The binder covers a patch of strands and loops on a bacterial PilZ domain-containing protein. This surface mixes isoleucine and phenylalanine side chains with aspartates and exposed stretches of backbone.

Target sequence: MTGDDRRRFERKPTSIRVEITHPAFGTIIGFARDISDGGASVLIENQPLPPVGTVVQVRFKKLVGSINSEPTDMRVMHHHRNVVGLMFAPQ

The binder is a nanobody (VHH), and it starts as: QLQLVESGGGLVQAGGSMRLSCAASGFTYILSNGWHRQAPGKQRELVAKIILDREEYDDSVKGRFTISRDNTKNTVYLQMNSLKVEDTAVYYCAAIILNRSGSSKYWGQGTQVTVSS

The predicted pose of the binder on its target:
């Protein structure tokens, strides 16, 4: 058993629903594949991806409750297939 | 008023156990909690972190320390077993929250843990 094997088992897919909102396109629904202290990667299916560089409002929702009480501003950093990388603004 | 308050530190013999608590007040939602420690003359280092339901540990404490969170009390714990003299340090609680403009990190004041041989 290596530490890498343990980390793969401990890094389970999250069930966090992500609501991405911007006046130009309304609300896009995705699911977080990963959330870190610096940002999140969000899977979005069957919907246009928010453009790279856009500052969007993001709400994270658990099955019960929320991770943030108000939408949090995040910047769309990149796309890879149907996954959008989002970054929290520092400070 | 956002506040993190550590408790549970003190003097313990090598081989012993100790549980640190970090009570969070004024926070509505917390993205992640962590425990860090700083020994004299050394840099502050991450000991354990919990984000959502994932736990991460420094190699030096794996198998001996356990981080946990009680959301009903808004409190995070660090259970320390099989303590060694090299675990002597000031232990700091940290929290990261999300707000409108992004994320913010908060620190407690620290609690001293001294492990005697």

Numbering runs sequentially along each chain, without an antibody scheme. At the start, the binder's CDR1 lies along target S66 to S69 and also reaches D37 and F88. CDR2 meets target I16 and D34 to D37, while CDR3 meets D37, F60, N68, T72, D73 and F88. All structures and binding outcomes here are computed predictions, not measurements. Each variant is made from the incumbent, the best design so far, and compared with it.

## Variant 1: Y29L

Y29L puts leucine in place of a CDR1 tyrosine, and predicted binding is reduced. The tyrosine rests against target S66, I67, N68 and S69. With leucine, the binder cannot be placed reliably on the target, so there are no new contacts to compare and the cause is uncertain. The starting design remains the incumbent.

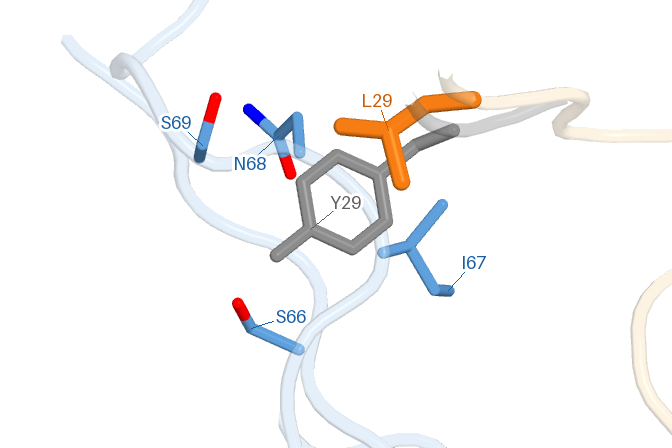
Y29L beside target S66, I67, N68 and S69, with the old side chain in gray, the new one in orange and target residues in blue. Dashes in these pictures mark polar contacts in a single prediction; the text counts only contacts that most of the models share.

## Variant 2: Y29V

With valine at the same position, Y29V, predicted binding is essentially unchanged. Valine keeps only target I67 from the tyrosine's partners. Elsewhere, binder L52 loses contact with target I35, while binder S103 gains backbone hydrogen bonds to target A89 and Q91. These shifts may offset one another, and they suggest that losing the ring does not by itself explain the leucine result. The swap is not kept.

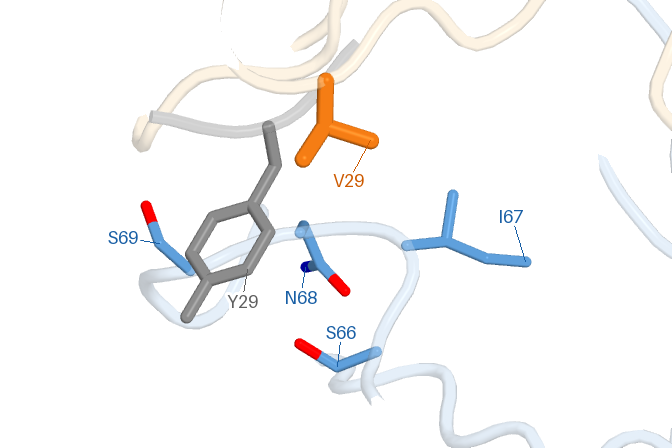
Y29V with target S66, I67, N68 and S69.

## Variant 3: R54I

Predicted affinity decreases with R54I in CDR2. The arginine forms a salt bridge with target D34 and a hydrogen bond to the backbone of I35, both on a strand. An isoleucine side chain can supply neither, which plausibly accounts for the drop, although the variant's modelled complex is too uncertain to check. Arginine stays.

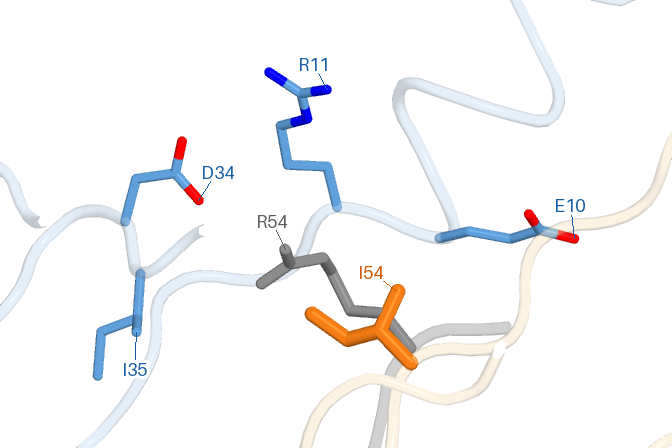
R54I laid onto the incumbent's pose, with target E10, R11, D34 and I35.

## Variant 4: R100G

R100G removes a CDR3 side chain and is expected to reduce affinity sharply. In the incumbent, the backbone of R100 hydrogen-bonds to the backbone of target D73, a strand residue. Glycine could in principle make the same bond, yet the variant has no dependable placement. Its extra flexibility may make the loop less likely to hold the shape this pairing needs. The swap is dropped.

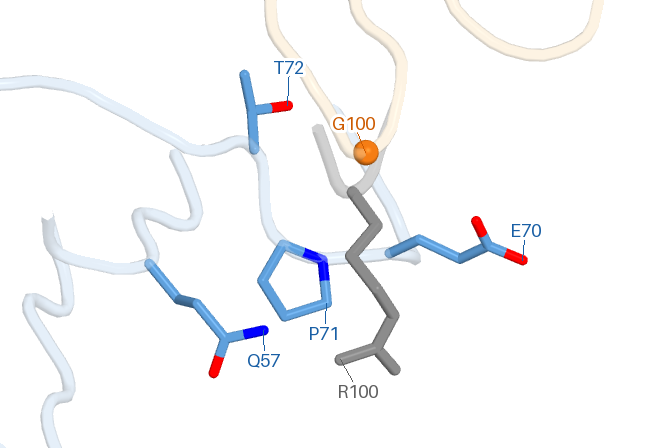
R100G with target Q57, E70, P71 and T72.

## Variant 5: N99T

The neighbouring CDR3 swap, N99T, leaves predicted binding about the same. Asparagine and threonine both hydrogen-bond to target T72 through their backbone. Exchanging one small polar side chain for another apparently does little to a contact made by the main chain, and the incumbent stands.

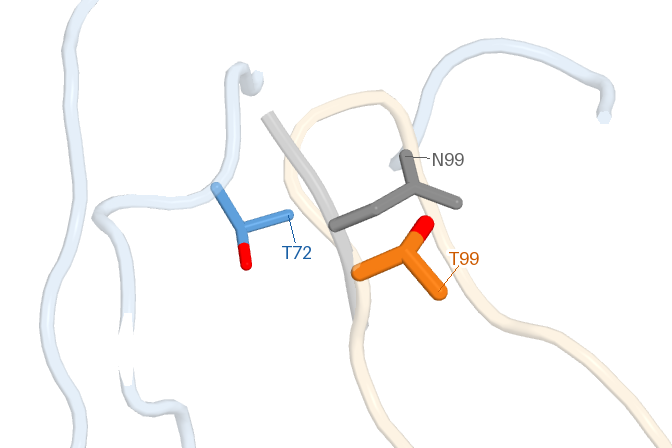
N99T with target T72.

## Variant 6: L31Y

L31Y brings a tyrosine into CDR1, and predicted binding is improved. Leucine contacts only target F88. Tyrosine keeps that contact, extends to S36, D37 and F60, and hydrogen-bonds to the target backbone at S36 and G39. Binder R54 also settles against target I35.

Tyrosine seems suited to both sides of this site's chemistry, offering a ring to the phenylalanines and a hydroxyl to the backbone beside them. This variant becomes the incumbent.

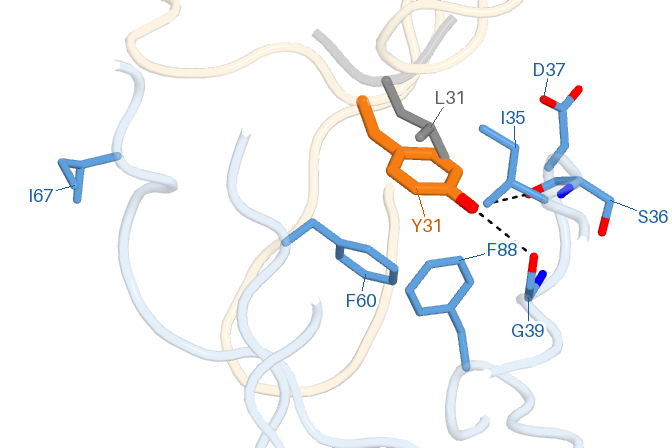
L31Y among target I35, S36, D37, G39, F60, I67 and F88.

## Variant 7: N99F

Predicted affinity increases when N99F places an aromatic ring in CDR3. The backbone hydrogen bond to target T72 is present before and after, and no new contact appears, so the contacts do not explain the gain. Phenylalanine might favor a useful loop shape in a way that asparagine and threonine do not, but that is conjecture. N99F is carried forward with L31Y.

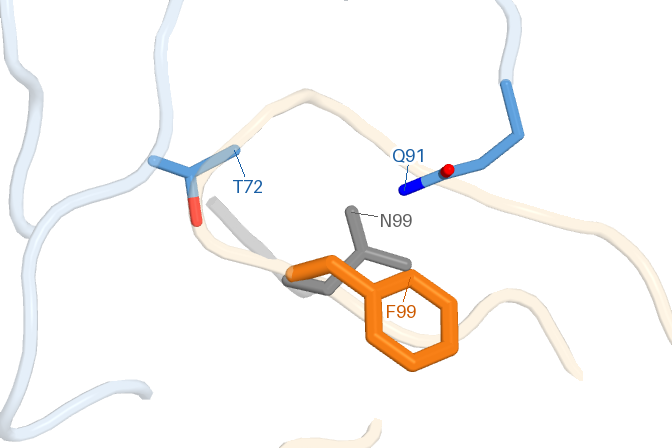
N99F with target T72 and Q91.

## Variant 8: R100T

R100T trades the CDR3 arginine for threonine, with predicted binding effectively unchanged. Threonine preserves the main-chain hydrogen bond with target D73. Read alongside the glycine variant, this suggests that the position needs neither length nor positive charge, but benefits from a side chain that restrains the backbone. The incumbent keeps R100.

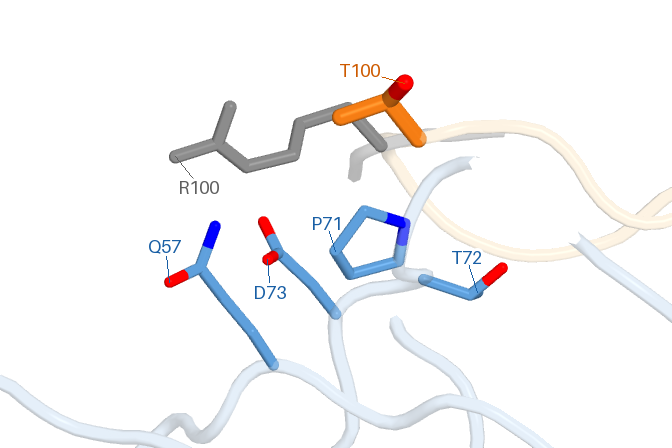
R100T with target Q57, P71, T72 and D73.

## Variant 9: S103W

Further along CDR3, S103W greatly reduces predicted binding. In the incumbent, the serine sits against target F88 and its backbone hydrogen-bonds to that of A89. The tryptophan variant yields no trustworthy arrangement of the complex. A likely reading is that the chains run too close here to admit a bulky indole. The swap is set aside.

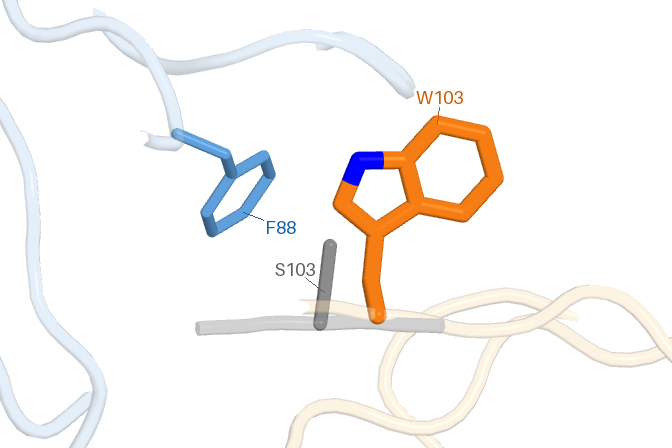
S103W with target F88.

## Variant 10: S103E

Glutamate at the same site, S103E, brings a large decrease in predicted affinity. The binder's position is again unresolved, so the fate of the serine's contacts with target F88 and A89 cannot be read. Glutamate is longer than serine and would bring a negative charge near hydrophobic F88 and acidic D37 on the target. Size, charge or both could be responsible. Serine is retained.

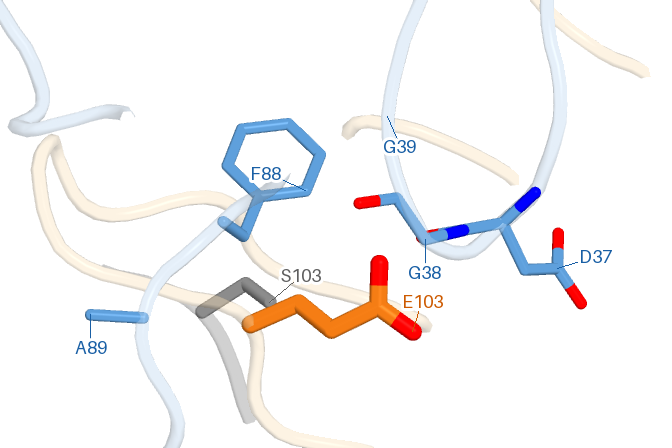
S103E laid onto the incumbent's pose, with target D37, G38, G39, F88 and A89.

## Variant 11: S101I

S101I, also in CDR3, is expected to reduce affinity. Serine hydrogen-bonds to target Q91, whereas isoleucine only grazes D73, A89, P90 and Q91. Binder S32 also loses its hydrogen bond to target D37, and binder L98 loses contact with target N68. The swap appears to give up a polar interaction without finding a snug hydrophobic site in return, and it is not kept.

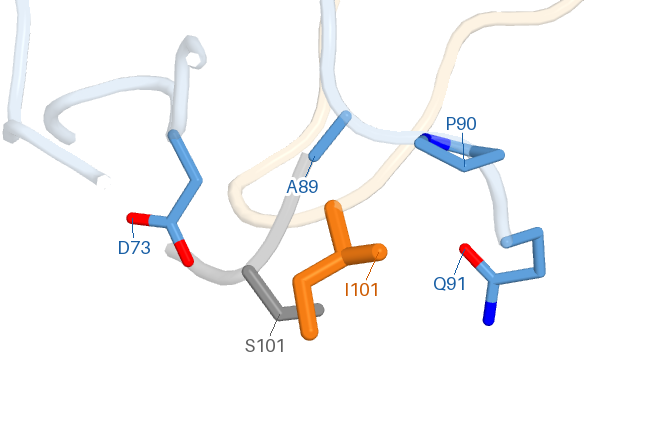
S101I with target D73, A89, P90 and Q91.

## Variant 12: S104H

Predicted binding holds about level with the CDR3 swap S104H. Serine and histidine each make only glancing contact with target Q91, the last residue of the chain shown. The position seems to lie at the rim of the interface, where a larger side chain can fit without contributing much. The incumbent stays as it is.

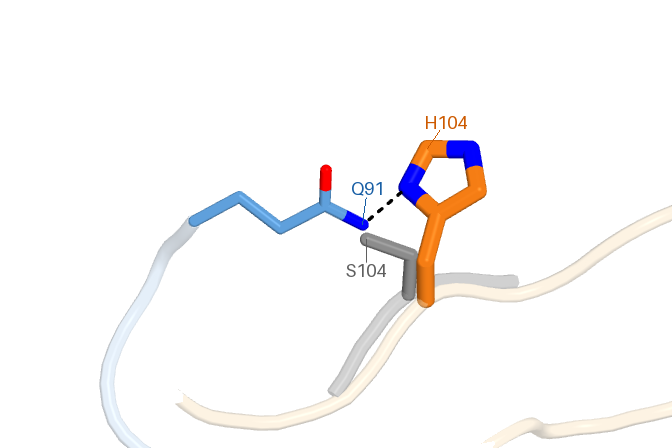
S104H with target Q91.

## Variant 13: Y31F

Y31F takes the hydroxyl off the CDR1 tyrosine, and predicted affinity decreases steeply. The ring still meets target F60 and F88 and now touches I35, but the hydrogen bonds to the S36 and G39 backbone are gone, as is the contact with D37. Binder R54 loses its packing against target I35, and binder E56 comes close to the like-charged target D34.

Because the hydroxyl is the only chemical difference, the comparison suggests that its hydrogen bonds are central to the benefit of tyrosine here. Y31 is retained.

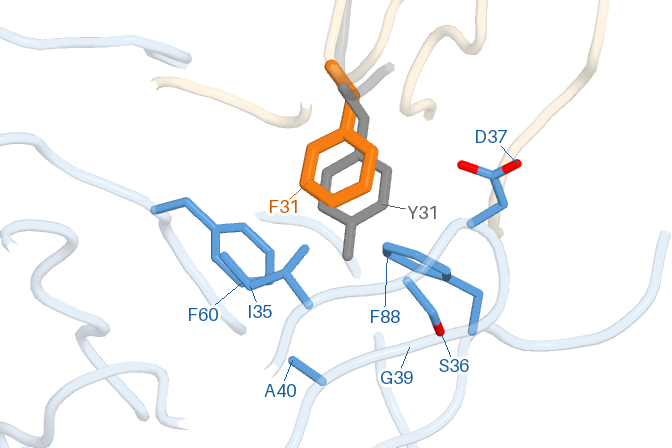
Y31F among target I35, S36, D37, G39, A40, F60 and F88.

## Variant 14: I30R

With I30R in CDR1, predicted binding is reduced. Isoleucine just brushes target I67, and arginine finds no consistent partner. Nearby, binder Y29 gains contact with target I67 but loses a hydrogen bond to S69, while binder R54 picks up target K12. Since position 30 has so little direct contact, the cost may come indirectly, through a shift in CDR1. Isoleucine stays.

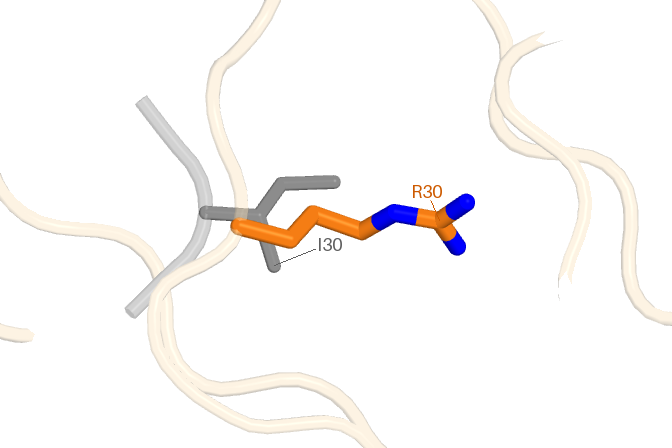
I30R, with no target residue close enough to be drawn.

## Variant 15: Y29N

Y29N, which puts a small amide in CDR1, is expected to enhance affinity. In the incumbent, tyrosine lies against target N68, S69 and E70 and hydrogen-bonds to S69. Asparagine keeps the N68 contact and bonds to the backbone of S69. Binder S32 loses its hydrogen bond to target D37.

A short polar side chain may match this loop's backbone in a way that leucine and valine cannot, though those were tried before L31Y and N99F were in place. Y29N joins the incumbent.

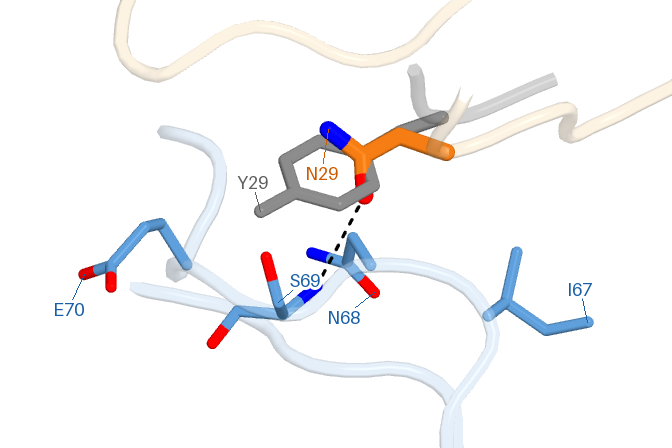
Y29N with target I67, N68, S69 and E70.

## Variant 16: L52W

L52W enlarges a hydrophobic CDR2 residue, and predicted affinity decreases. Leucine nestles among target I16, I35, F60 and I67, and tryptophan keeps these and adds A32. Binder Y31 gains packing against target S36, binder S32 regains its bond to D37, and binder R54 forms a salt bridge with D34.

Against this, binder D53 loses contact with target I16, and R54 loses a hydrogen bond to the backbone of target R33. The larger ring may push its CDR2 neighbours out of place, at a cost the added contacts do not repay. Leucine is kept.

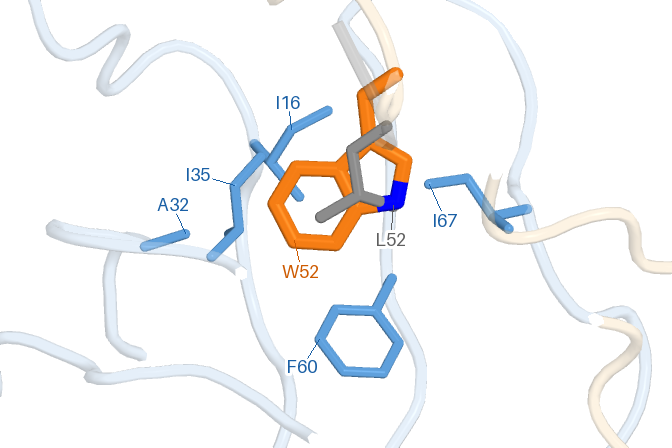
L52W among target I16, A32, I35, F60 and I67.

## Variant 17: S103A

S103A in CDR3 makes no appreciable difference to predicted binding. Alanine rests against target F88 just as serine does, so the hydroxyl appears dispensable. Together with the tryptophan and glutamate variants, this points to small size as the likely requirement. The incumbent keeps serine.

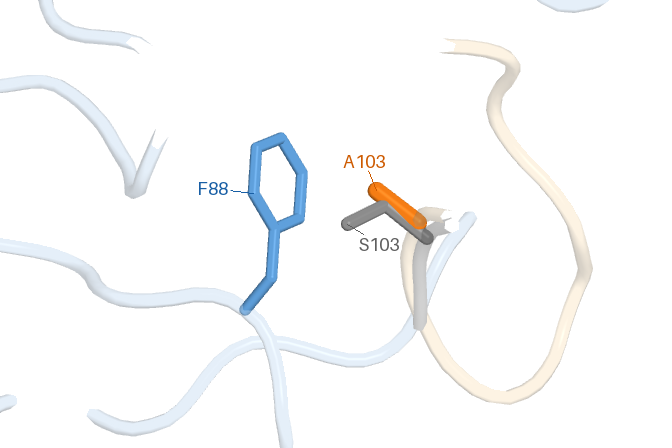
S103A with target F88.

## The final design

The best design of the series is variant 15, which carries Y29N, L31Y and N99F. Its predicted binding is greatly improved over the start, and its interface is modelled with moderate confidence.

Final sequence: QLQLVESGGGLVQAGGSMRLSCAASGFTNIYSNGWHRQAPGKQRELVAKIILDREEYDDSVKGRFTISRDNTKNTVYLQMNSLKVEDTAVYYCAAIILFRSGSSKYWGQGTQVTVSS

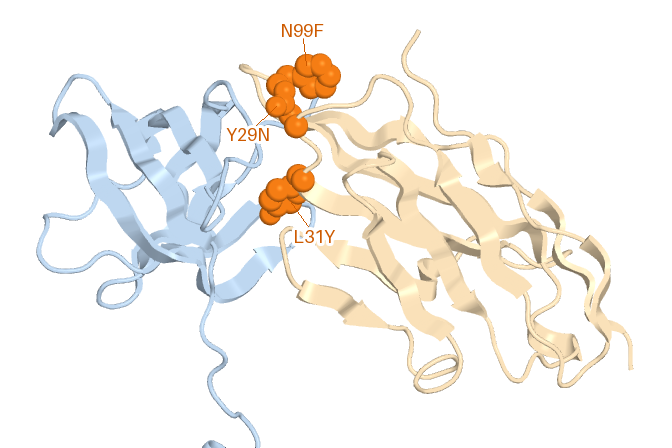
The whole final complex, with the target in pale blue, the binder in pale orange and the side chains that differ from the start as orange spheres.

## What this target wants from a binder

In CDR1, the predictions favor tyrosine at binder position 31, with its ring against target F60 and F88 and its hydroxyl bonded to the backbone at S36 and G39. At position 29 they favor asparagine, which reaches the backbone of target S69.

In CDR2, leucine is preferred to tryptophan at position 52, facing target I16, I35, F60 and I67. Arginine is preferred to isoleucine at 54, where it can make polar contacts along the target's R33 to I35 stretch. The salt bridge from binder K49 to target D37 and the packing of binder I51, I96 and L98 appear in both the starting and final models, but no variant tests them.

In CDR3, binder positions 99 and 100 hold target T72 and D73 through backbone hydrogen bonds. Phenylalanine is favored at 99 for reasons the contacts leave open. Arginine or threonine serves at 100, although arginine also forms a salt bridge with D73 in the final model. Serine suits position 101, beside target Q91, and serine or alanine suits 103, against F88.

The largest predicted losses in affinity come from removing the hydroxyl at binder position 31, placing glycine at 100, and placing tryptophan or glutamate at 103. The predictions also disfavor leucine at 29, arginine at 30, tryptophan at 52, and isoleucine in place of the hydrogen-bonding residues at 54 and 101.